Q: The target is a DUF3630 family protein from Agarivorans: MQQLANGIEVLSEHAVVTIAKQFSESQFLANAQQFVKQQQWQHAFVEQGADWQVLGFYIEQQLWWFRYDALSQGAWFECANSEHFLTSSAPLLVALNHANFD

The starting antibody Fv, numbered sequentially along each chain, is: VH: QVQLQESGPGLVKPSETLSLTCTVSGGSKRYLYSSWIRQPPGKGLEWIGYITDYRRTYYNPSLKSRVTISVDTAKNQFSLNLNSVTAADTAVYYCARRYFERDIETGRTRLGVVWGQGTPVTVSS VL: DIVMTQSPLSLPVTPGEPASMSCRSSQSLLQNDGYSWLDWYLQKPGQSPQLLIYLASYRASGVSDRFSGSGSGTNFTLKISRVEAEDVGVYYCMQRYKIPYTFGPGTKVDIK

Predicted structure:
């Protein structure tokens, strides 16, 4: 487990990057879509359930999920292929260091 | 190719528990959630509930007091238990799983749902 | 519960011609993300349902471009540009806006 500045936490054993920002259910997808658009990463999909939401996107060829859970109000990034997590997370960590979620 | 197959008894007595299992085979695609849906004879579809890939459950309020959906990851299965059944619970029961995949030809991600073939269940004395 | 209605309930079709059917919800399915959370399914005779359209207008994996969905909010349309014999079955719309997720009563498509 590796903690970085700005409340970013890398959980390499789970291929996850958590962020400290908490979202309301009405905020998450719009902010997530804007973040991915600002990075010019390719949109893949959106999906939701009763109290969870997911934005799929690509960093180059690697699929990532930006996930939200309403019960915790927490959000995190998950790399769909853990074998590529370390290399694929580097551009994500750079982007998060400069991110401003409303 | 991912495949789903329902199994369980086809006949259940009133007041007993209906127990069904959905077995997943044919590889491991990353998925979003696994659902149970039923279809009474000659009628439309009714959503029973789903369980997420991180084991949160959501149920139709009309069934919530009687239903449990669970996962056995070691057996690559998920299950439905419906307590205290009546004749109104007679239906074909389907399991389904929502997933995504990248279309090799276009490079675009598309969402899909894989359904089992369905298993008829009759509740009869 | 969100009530879904469909019209027509029975739709006789001629192969080679277009077909259209509609779905209406008792409340808006438009989420703050800009999407309407409405799916279309086809259940062919003796088969389990298959997803055709999600989020009102996106074709699911493996679905022919003869199928298209449109609409937003409370009013939705599924169109088949050229009907084929294998298109017979019951077409259901389903809302995934809030639980309980609910299906419409279906539009039964048959060859005339």
């Amino acid at each position: 487990m590796q903690q970085l500045a700005n409340g970013i936490e890398v959980l390499s054993e789970h291929a996850v990057v958590t962020i400290a920002k908490q979202f309301s259910e009405s905020q998450f997808l719009a902010n997530a879509q804007q973040f991915v658009k600002q990075q010019q990463w390719q949109h893949a999909f959106v999906e939701q359930g009763a109290d969870w939401q997911v934005l799929g996107f690509y960093i180059e060829q690697q699929l990532w999920w930006f996930r939200y859970d309403a019960l915790s109000q927490g959000a995190w990034f998950e790399c769909a292929n853990s074998e590529h997590f370390l290399t694929s997370s580097a551009p994500l960590l750079v982007a998060l260091n400069h991110a401003n979620f409303d | 190719q991912v495949q789903l197959q329902e199994s369980g008894p086809g006949l259940v007595k009133p007041s007993e528990t209906l127990s069904l299992t959905c077995t997943v085979s044919g590889g491991s695609k990353r998925y979003l959630y696994s659902s149970w849906i039923r279809q009474p004879p000659g009628k439309g579809l009714e959503w029973i509930g789903y369980i997420t890939d991180y084991r949160r459950t959501y149920y139709n309020p009309s069934l919530k007091s009687r239903v449990t959906i669970s996962v056995d990851t070691a057996k690559n299965q998920f299950s439905l238990n419906l307590n205290s059944v009546t004749a109104a619970d007679t239906a074909v029961y389907y399991c389904a799983r929502r997933y995504f995949e990248r279309d090799i030809e276009t490079g675009r991600t598309r969402l899909g749902v894989v359904w089992g073939q369905g298993t008829p269940v009759t509740v009869s004395s | 519960d969100i009530v879904m209605t469909q019209s027509p309930l029975s739709l006789p079709v001629t192969p080679g011609e277009p077909a259209s059917m509609s779905c209406r919800s008792s409340q808006s399915l438009l989420q703050n993300d800009g999407y309407s959370w409405l799916d279309w399914y086809l259940q062919k005779p003796g088969q389990s349902p298959q997803l055709l359209i999600y989020l009102a207008s996106y074709r699911a994996s493996g679905v022919s471009d003869r199928f298209s969905g449109s609409g937003s909010g409370t009013n939705f349309t599924l169109k088949i540009s050229r009907v084929e014999a294998e298109d017979v079955g019951v077409y259901y719309c389903m809302q995934r806006y809030k639980i309980p997720y609910t299906f419409g009563p279906g539009t039964k498509v048959d060859i005339k």

A: Every structure and outcome here is a computed prediction, and none is measured.

Q: Is predicted binding lower or higher after light-chain D33A?

A: Higher. This CDR-L1 residue rests against target L29 before and after, and nearby light-chain Y35 gains a hydrogen bond to target Q33. A small nonpolar side chain probably suits the leucine better than a carboxylate does. This becomes the working design.

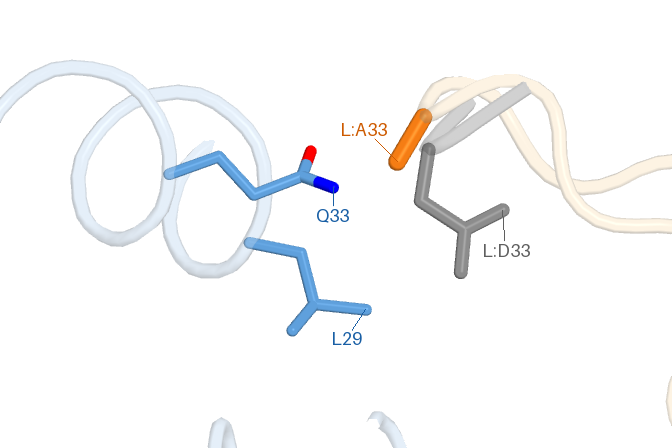
Light-chain D33A is shown by target L29 and Q33, with the old side chain gray, the new one orange and target residues blue. Only one of the repeated predictions is pictured each time, with dashes for its possible hydrogen bonds; a bond that most other predictions lack is treated as absent in the text.

Q: Before I order heavy-chain R30H with light-chain Q31S, is the pair expected to hurt binding?

A: Yes, predicted binding suffers badly. In the working design, heavy-chain R30 in CDR-H1 lies against target W65, forms a salt bridge with E78 and hydrogen-bonds to the A80 backbone, despite sitting near the positive R67. Light-chain Q31 in CDR-L1 hydrogen-bonds to target Q48. The variant cannot be placed reliably, so its contacts are unknown, and this design alone cannot assign blame. Both changes are dropped.

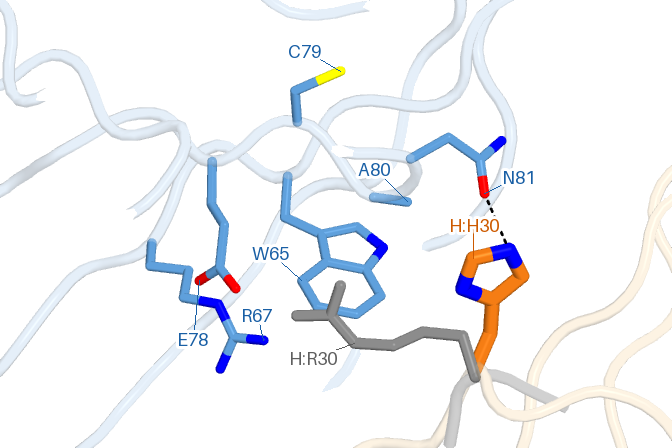
Heavy-chain R30H is shown near target W65, R67, E78 and A80.

Q: Does heavy-chain R30H alone bind more tightly or more loosely than the working design, as modelled?

A: Neither; it is predicted to bind about as well. Histidine trades the arginine's contacts for packing against target L63 and A80, while heavy-chain L32 loses touch with target W65. The salt bridge seems dispensable, which points to light-chain Q31S, or the combination, as the cause of the previous loss. The arginine stays.

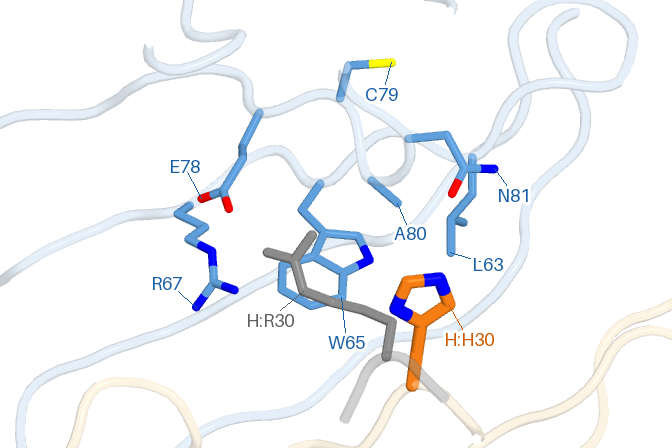
Heavy-chain R30H is shown near target L63, W65, E78 and A80.

Q: Is the design with heavy-chain Y33K and L111D a stronger predicted binder?

A: No, it is computed to be much weaker. Heavy-chain Y33 in CDR-H1 leans on target W52, and heavy-chain L111 in CDR-H3 on target F45 and E47. The variant has no dependable pose. Putting charges against aromatic rings, and an acid near a glutamate, is plausibly costly, but the changes cannot be judged separately. Neither is kept.

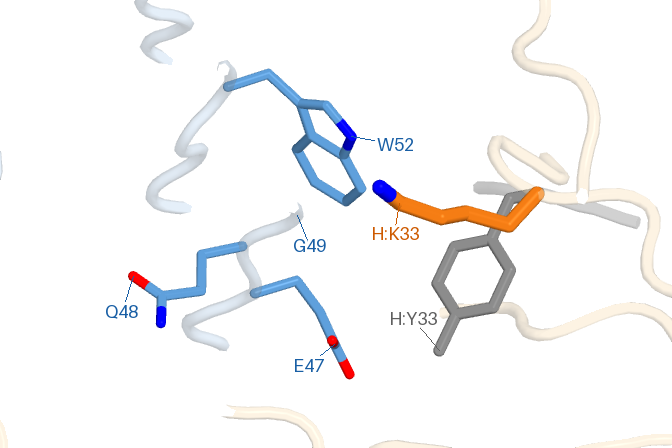
Heavy-chain Y33K is overlaid on the earlier design's pose, near target E47 and W52.

Q: Is modelled binding lower or higher after heavy-chain Y54Q with light-chain W37H?

A: Lower. Heavy-chain Y54 in CDR-H2 touches target R67, while light-chain W37 in CDR-L1 spans target V46, E47 and Q48. Smaller, more polar replacements may cover these surfaces less well, though the new arrangement is uncertain and either change could be responsible. The working design stands.

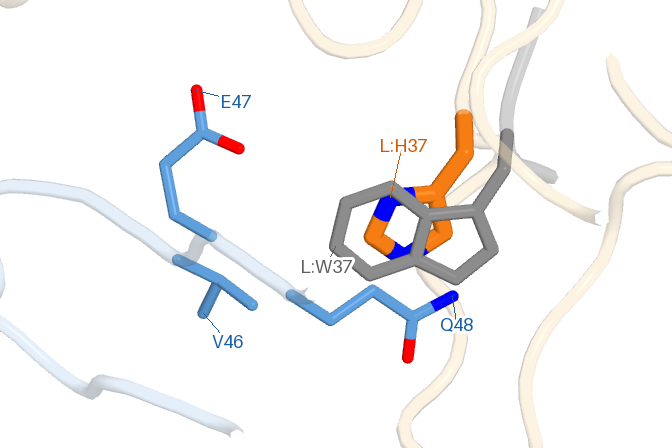
Light-chain W37H is shown beside target V46, E47 and Q48.

Q: Is heavy-chain R108D expected to hurt binding?

A: No, it is predicted to help. This CDR-H3 arginine only grazes target Q42, and the aspartate makes no lasting target contact, so the contacts do not explain the gain. The change joins the working design.

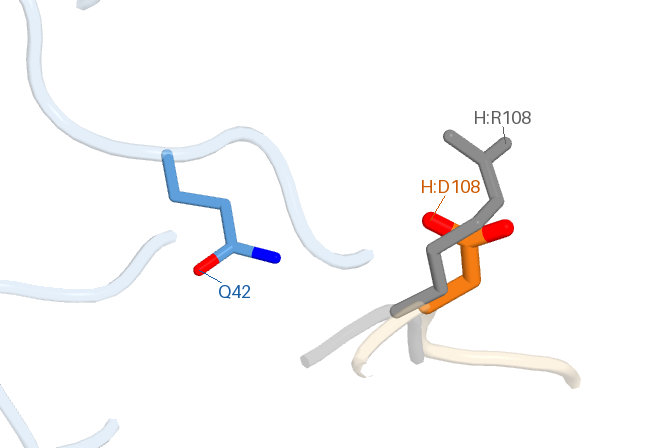
Heavy-chain R108D is shown near target Q42.

Q: Does heavy-chain Y31L make predicted binding tighter or looser?

A: Looser. The CDR-H1 tyrosine brushes target W65, whereas leucine has no steady partner on the target. Heavy-chain D53 also loses its close approach to target E78, a like-charge pairing whose removal should hardly hurt. Perhaps the aromatic ring supports the loop's shape. The tyrosine stays.

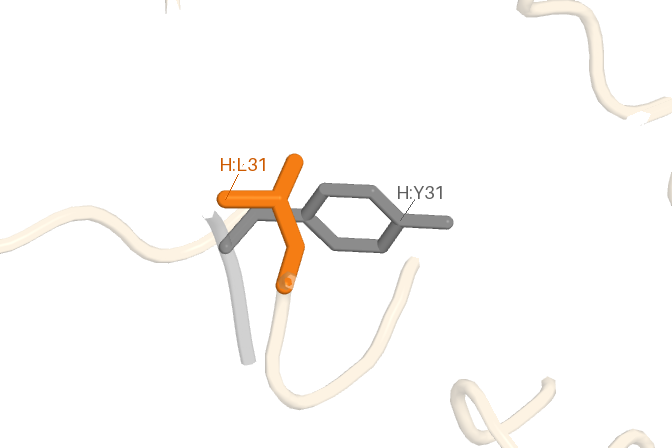
Heavy-chain Y31L is shown with no target residue close enough to draw.

Q: Do heavy-chain L111I and light-chain L55F make a stronger binder in the predictions?

A: No, a weaker predicted one. Isoleucine keeps the leucine's contact with target F45, and light-chain position 55 in CDR-L2 goes from skimming target V46 to packing against it. Heavy-chain D53 again parts from target E78. These contacts offer no clear reason for the loss, and neither change is kept.

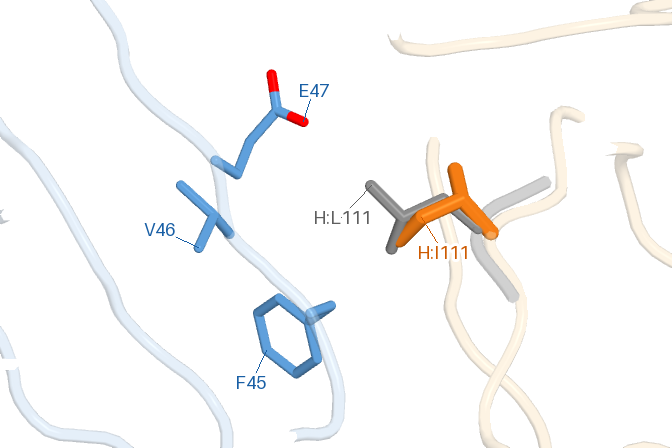
Heavy-chain L111I is shown beside target F45, V46 and E47.

Q: Is computed binding lower or higher after heavy-chain T52I and L111R?

A: Much lower. Heavy-chain T52 in CDR-H2 sits against target W52, and heavy-chain L111 against target F45; their replacements cannot be confidently positioned. Isoleucine might crowd the tryptophan, or a long, charged arginine might fit poorly by the phenylalanine. Every design altering heavy-chain L111 has lost ground, but always alongside another change. Both changes are dropped.

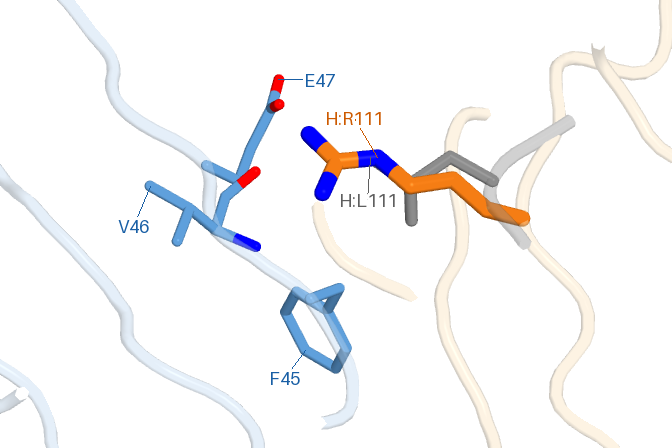
Heavy-chain L111R is overlaid on the earlier design's pose, near target F45, V46 and E47.

Q: Before heavy-chain R30H with I104S goes on the order sheet, does it hurt predicted binding?

A: No, it is essentially neutral. Histidine gives up the contacts with target W65 and E78, instead touching A80 and hydrogen-bonding to N81. Heavy-chain position 104 in CDR-H3 has no stable target contact either way. Light-chain N32 gains packing and a backbone hydrogen bond with target S26, but with no net benefit, the working design is unchanged.

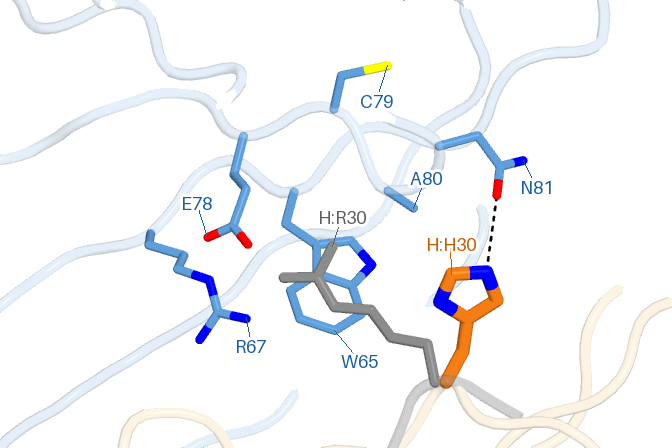
Heavy-chain R30H is shown near target W65, E78, A80 and N81.

Q: Is the light-chain I99F design expected to bind more tightly or more loosely?

A: Neither; it is predicted to bind about as well. Both side chains at this CDR-L3 position meet target A50, so the larger ring seems to add little. Hydrogen bonds appear from the light-chain Y97 backbone to target Q48, and from light-chain Y101 to that glutamine's backbone, without improving the outcome. Isoleucine stays.

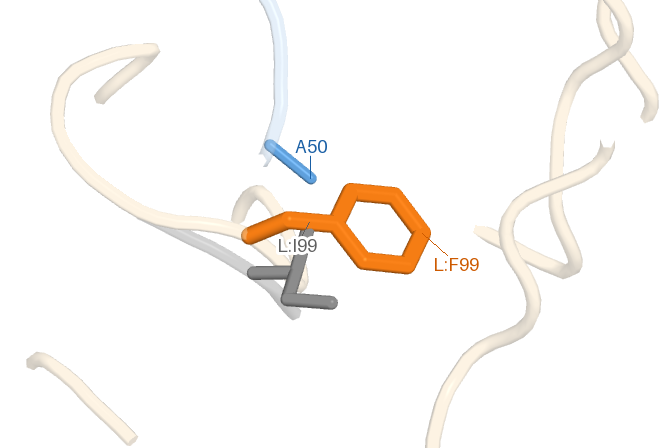
Light-chain I99F is shown beside target A50.

Q: Is the light-chain Y35H design a stronger predicted binder?

A: No, it is modelled as far weaker. Yet histidine keeps this CDR-L1 tyrosine's hydrogen bond to target Q33 and its packing against Q33 and V46. Elsewhere, heavy-chain Y54 leaves target R67, and heavy-chain D53 leaves target E78. The larger ring may fill the site better, but the contacts do not account for so large a drop. Tyrosine stays.

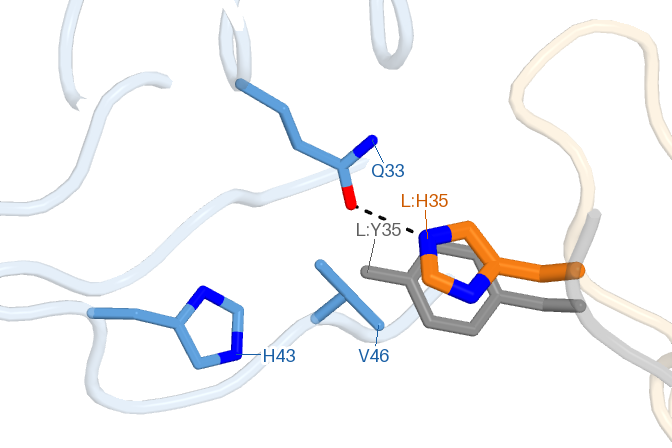
Light-chain Y35H is shown near target Q33, H43 and V46.

Q: Is predicted binding lower or higher after heavy-chain Y58I?

A: Neither; it is essentially the same. This CDR-H2 tyrosine covers target A50, D51 and W52 and hydrogen-bonds to D51. Isoleucine retains only the A50 contact, suggesting that the others contribute less than they appear to. The change is not carried forward.

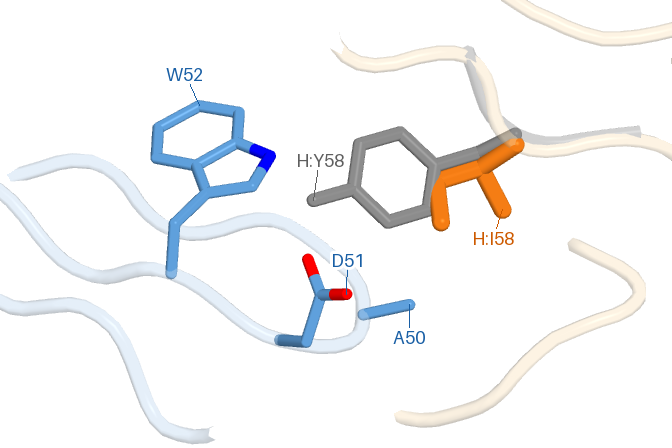
Heavy-chain Y58I is shown beside target A50, D51 and W52.

Q: Does light-chain L55I hurt modelled binding?

A: No, it is about neutral. Leucine only just reaches target V46, while isoleucine settles against it. The two are alike in size and hydrophobicity, which may be why either serves. Leucine stays.

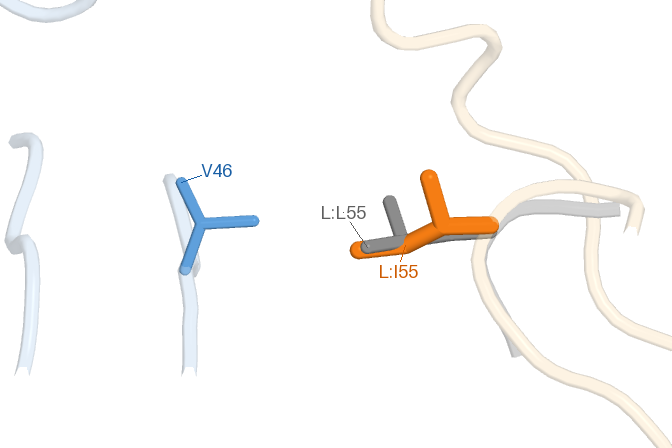
Light-chain L55I is shown beside target V46.

Q: With heavy-chain Y31F and F100H, is binding predicted to be tighter or looser?

A: Tighter than in the working design. Heavy-chain F100 in CDR-H3 lies against target F45, L63 and W65; histidine keeps F45 and exchanges the others for packing and a hydrogen bond with E47. Heavy-chain F31 brushes target W65 as the tyrosine does, and heavy-chain L32 gains contact with target V54. A ring that can also donate a hydrogen bond plausibly suits the target's F45 and E47, though neither change is isolated. Both join the working design.

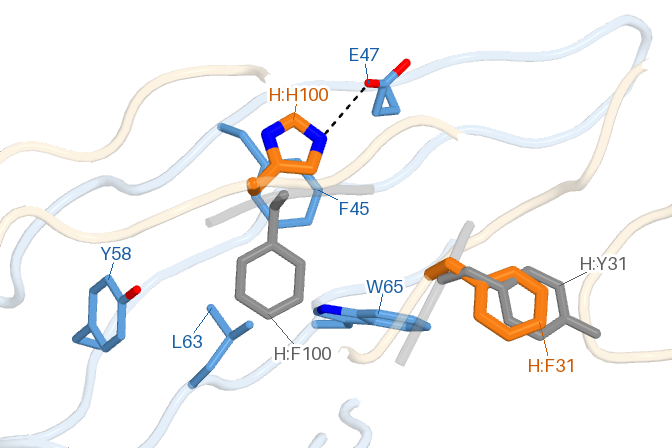
Heavy-chain F100H and Y31F are shown near target F45, E47, L63 and W65.

Q: Do heavy-chain R98N and light-chain Q31N give a stronger predicted binder?

A: Yes, stronger as computed. Heavy-chain R98 in CDR-H3 forms a salt bridge with target E47, which asparagine scarcely reaches. Light-chain N31 preserves the hydrogen bond to target Q48 with a shorter amide. Since target E47 also has heavy-chain H100 and light-chain R96 as partners, the arginine may be redundant, but the gain cannot be assigned to either change. Both are carried forward.

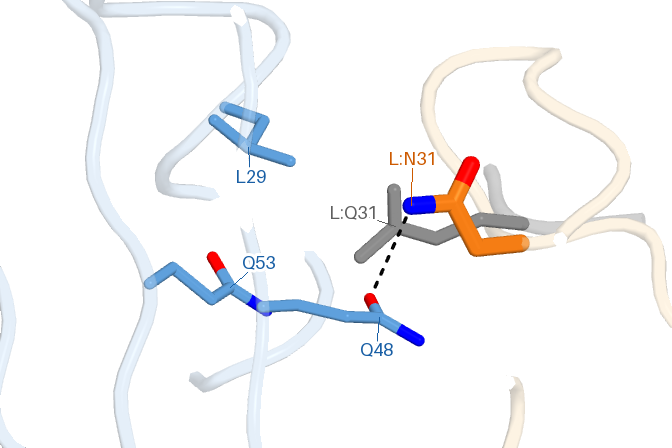
Light-chain Q31N is shown near target L29, Q48 and Q53.

Q: Before I order heavy-chain R56Q with light-chain Y101A, is the pair expected to hurt binding?

A: Yes, predicted binding suffers greatly. Heavy-chain R56 in CDR-H2 forms salt bridges with target D51 and D69, and light-chain Y101 in CDR-L3 lightly touches target Q48, G49 and A50. No trustworthy pose emerges for the variant. Glutamine lacks the charge to pair with those acids, and alanine may leave a cavity; either could matter. Neither is kept.

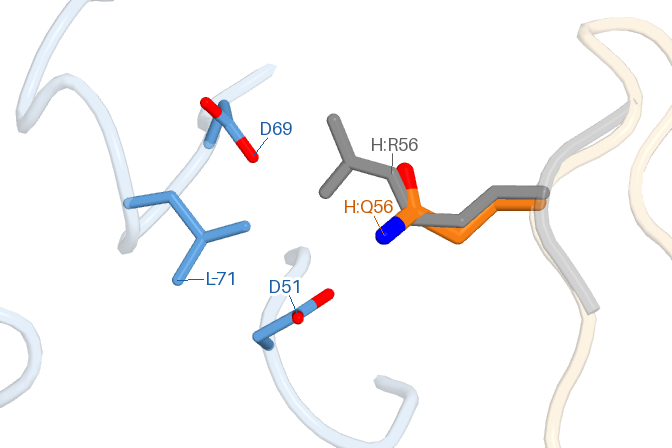
Heavy-chain R56Q is overlaid on the earlier design's pose, near target D51, D69 and L71.

Q: Is modelled binding lower or higher after heavy-chain Y50V?

A: Lower. This CDR-H2 tyrosine packs against target W52 and hydrogen-bonds to both W52 and the A50 backbone. Valine keeps none of this, presumably because it is too short and has no hydroxyl. Tyrosine stays.

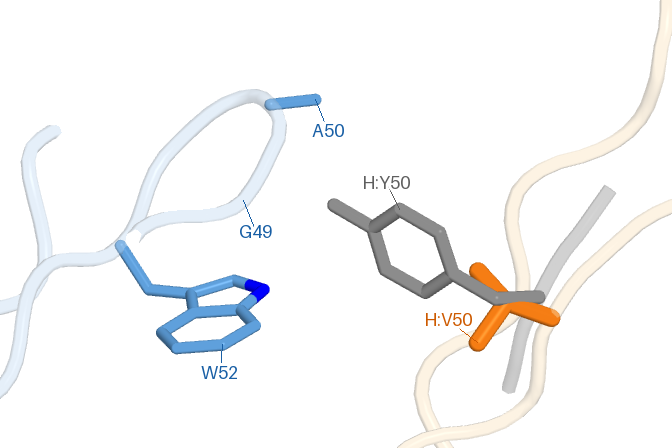
Heavy-chain Y50V is shown near target G49, A50 and W52.

Q: Which design is best overall?

A: The one carrying light-chain Q31N and D33A with heavy-chain Y31F, R98N, F100H and R108D. It has a confidently modelled interface and is predicted to bind far better than the start.

Its sequence is: VH: QVQLQESGPGLVKPSETLSLTCTVSGGSKRFLYSSWIRQPPGKGLEWIGYITDYRRTYYNPSLKSRVTISVDTAKNQFSLNLNSVTAADTAVYYCARNYHERDIETGDTRLGVVWGQGTPVTVSS VL: DIVMTQSPLSLPVTPGEPASMSCRSSQSLLNNAGYSWLDWYLQKPGQSPQLLIYLASYRASGVSDRFSGSGSGTNFTLKISRVEAEDVGVYYCMQRYKIPYTFGPGTKVDIK

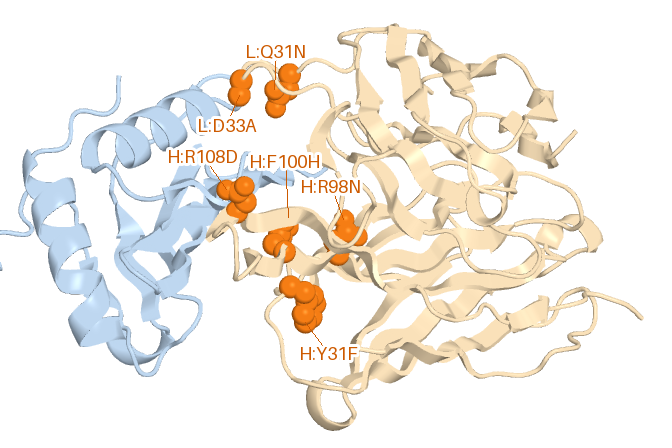
The whole final complex is shown with the target pale blue, the binder pale orange and side chains that differ from the start as orange spheres.

Q: What does this target want from a binder?

A: The predictions favor aromatic packing and well-placed hydrogen bonds along the target's stretch from F45 to W52 and the nearby helix. Single changes support tyrosine at heavy-chain 50 for target A50 and W52, tyrosine at light-chain 35 for target Q33 and V46, and alanine over aspartate at light-chain 33 beside target L29. They also favor aspartate over arginine at heavy-chain 108 and an aromatic ring over leucine at heavy-chain 31, despite little direct contact.

Paired changes suggest, less firmly, histidine at heavy-chain 100 and asparagine at heavy-chain 98 near target E47, which keeps its salt bridge to light-chain R96. They also point to an amide at light-chain 31 for target Q48, tryptophan at light-chain 37 across target V46 to Q48, and arginine at heavy-chain 56 for target D51 and D69.

The predictions argue against shrinking the key tyrosines and, tentatively, against charges at heavy-chain 33 or 111. Heavy-chain 30 and 58 and light-chain 55 and 99 each tolerate a substitution, so a contact gained or lost does not by itself mean a change in predicted binding.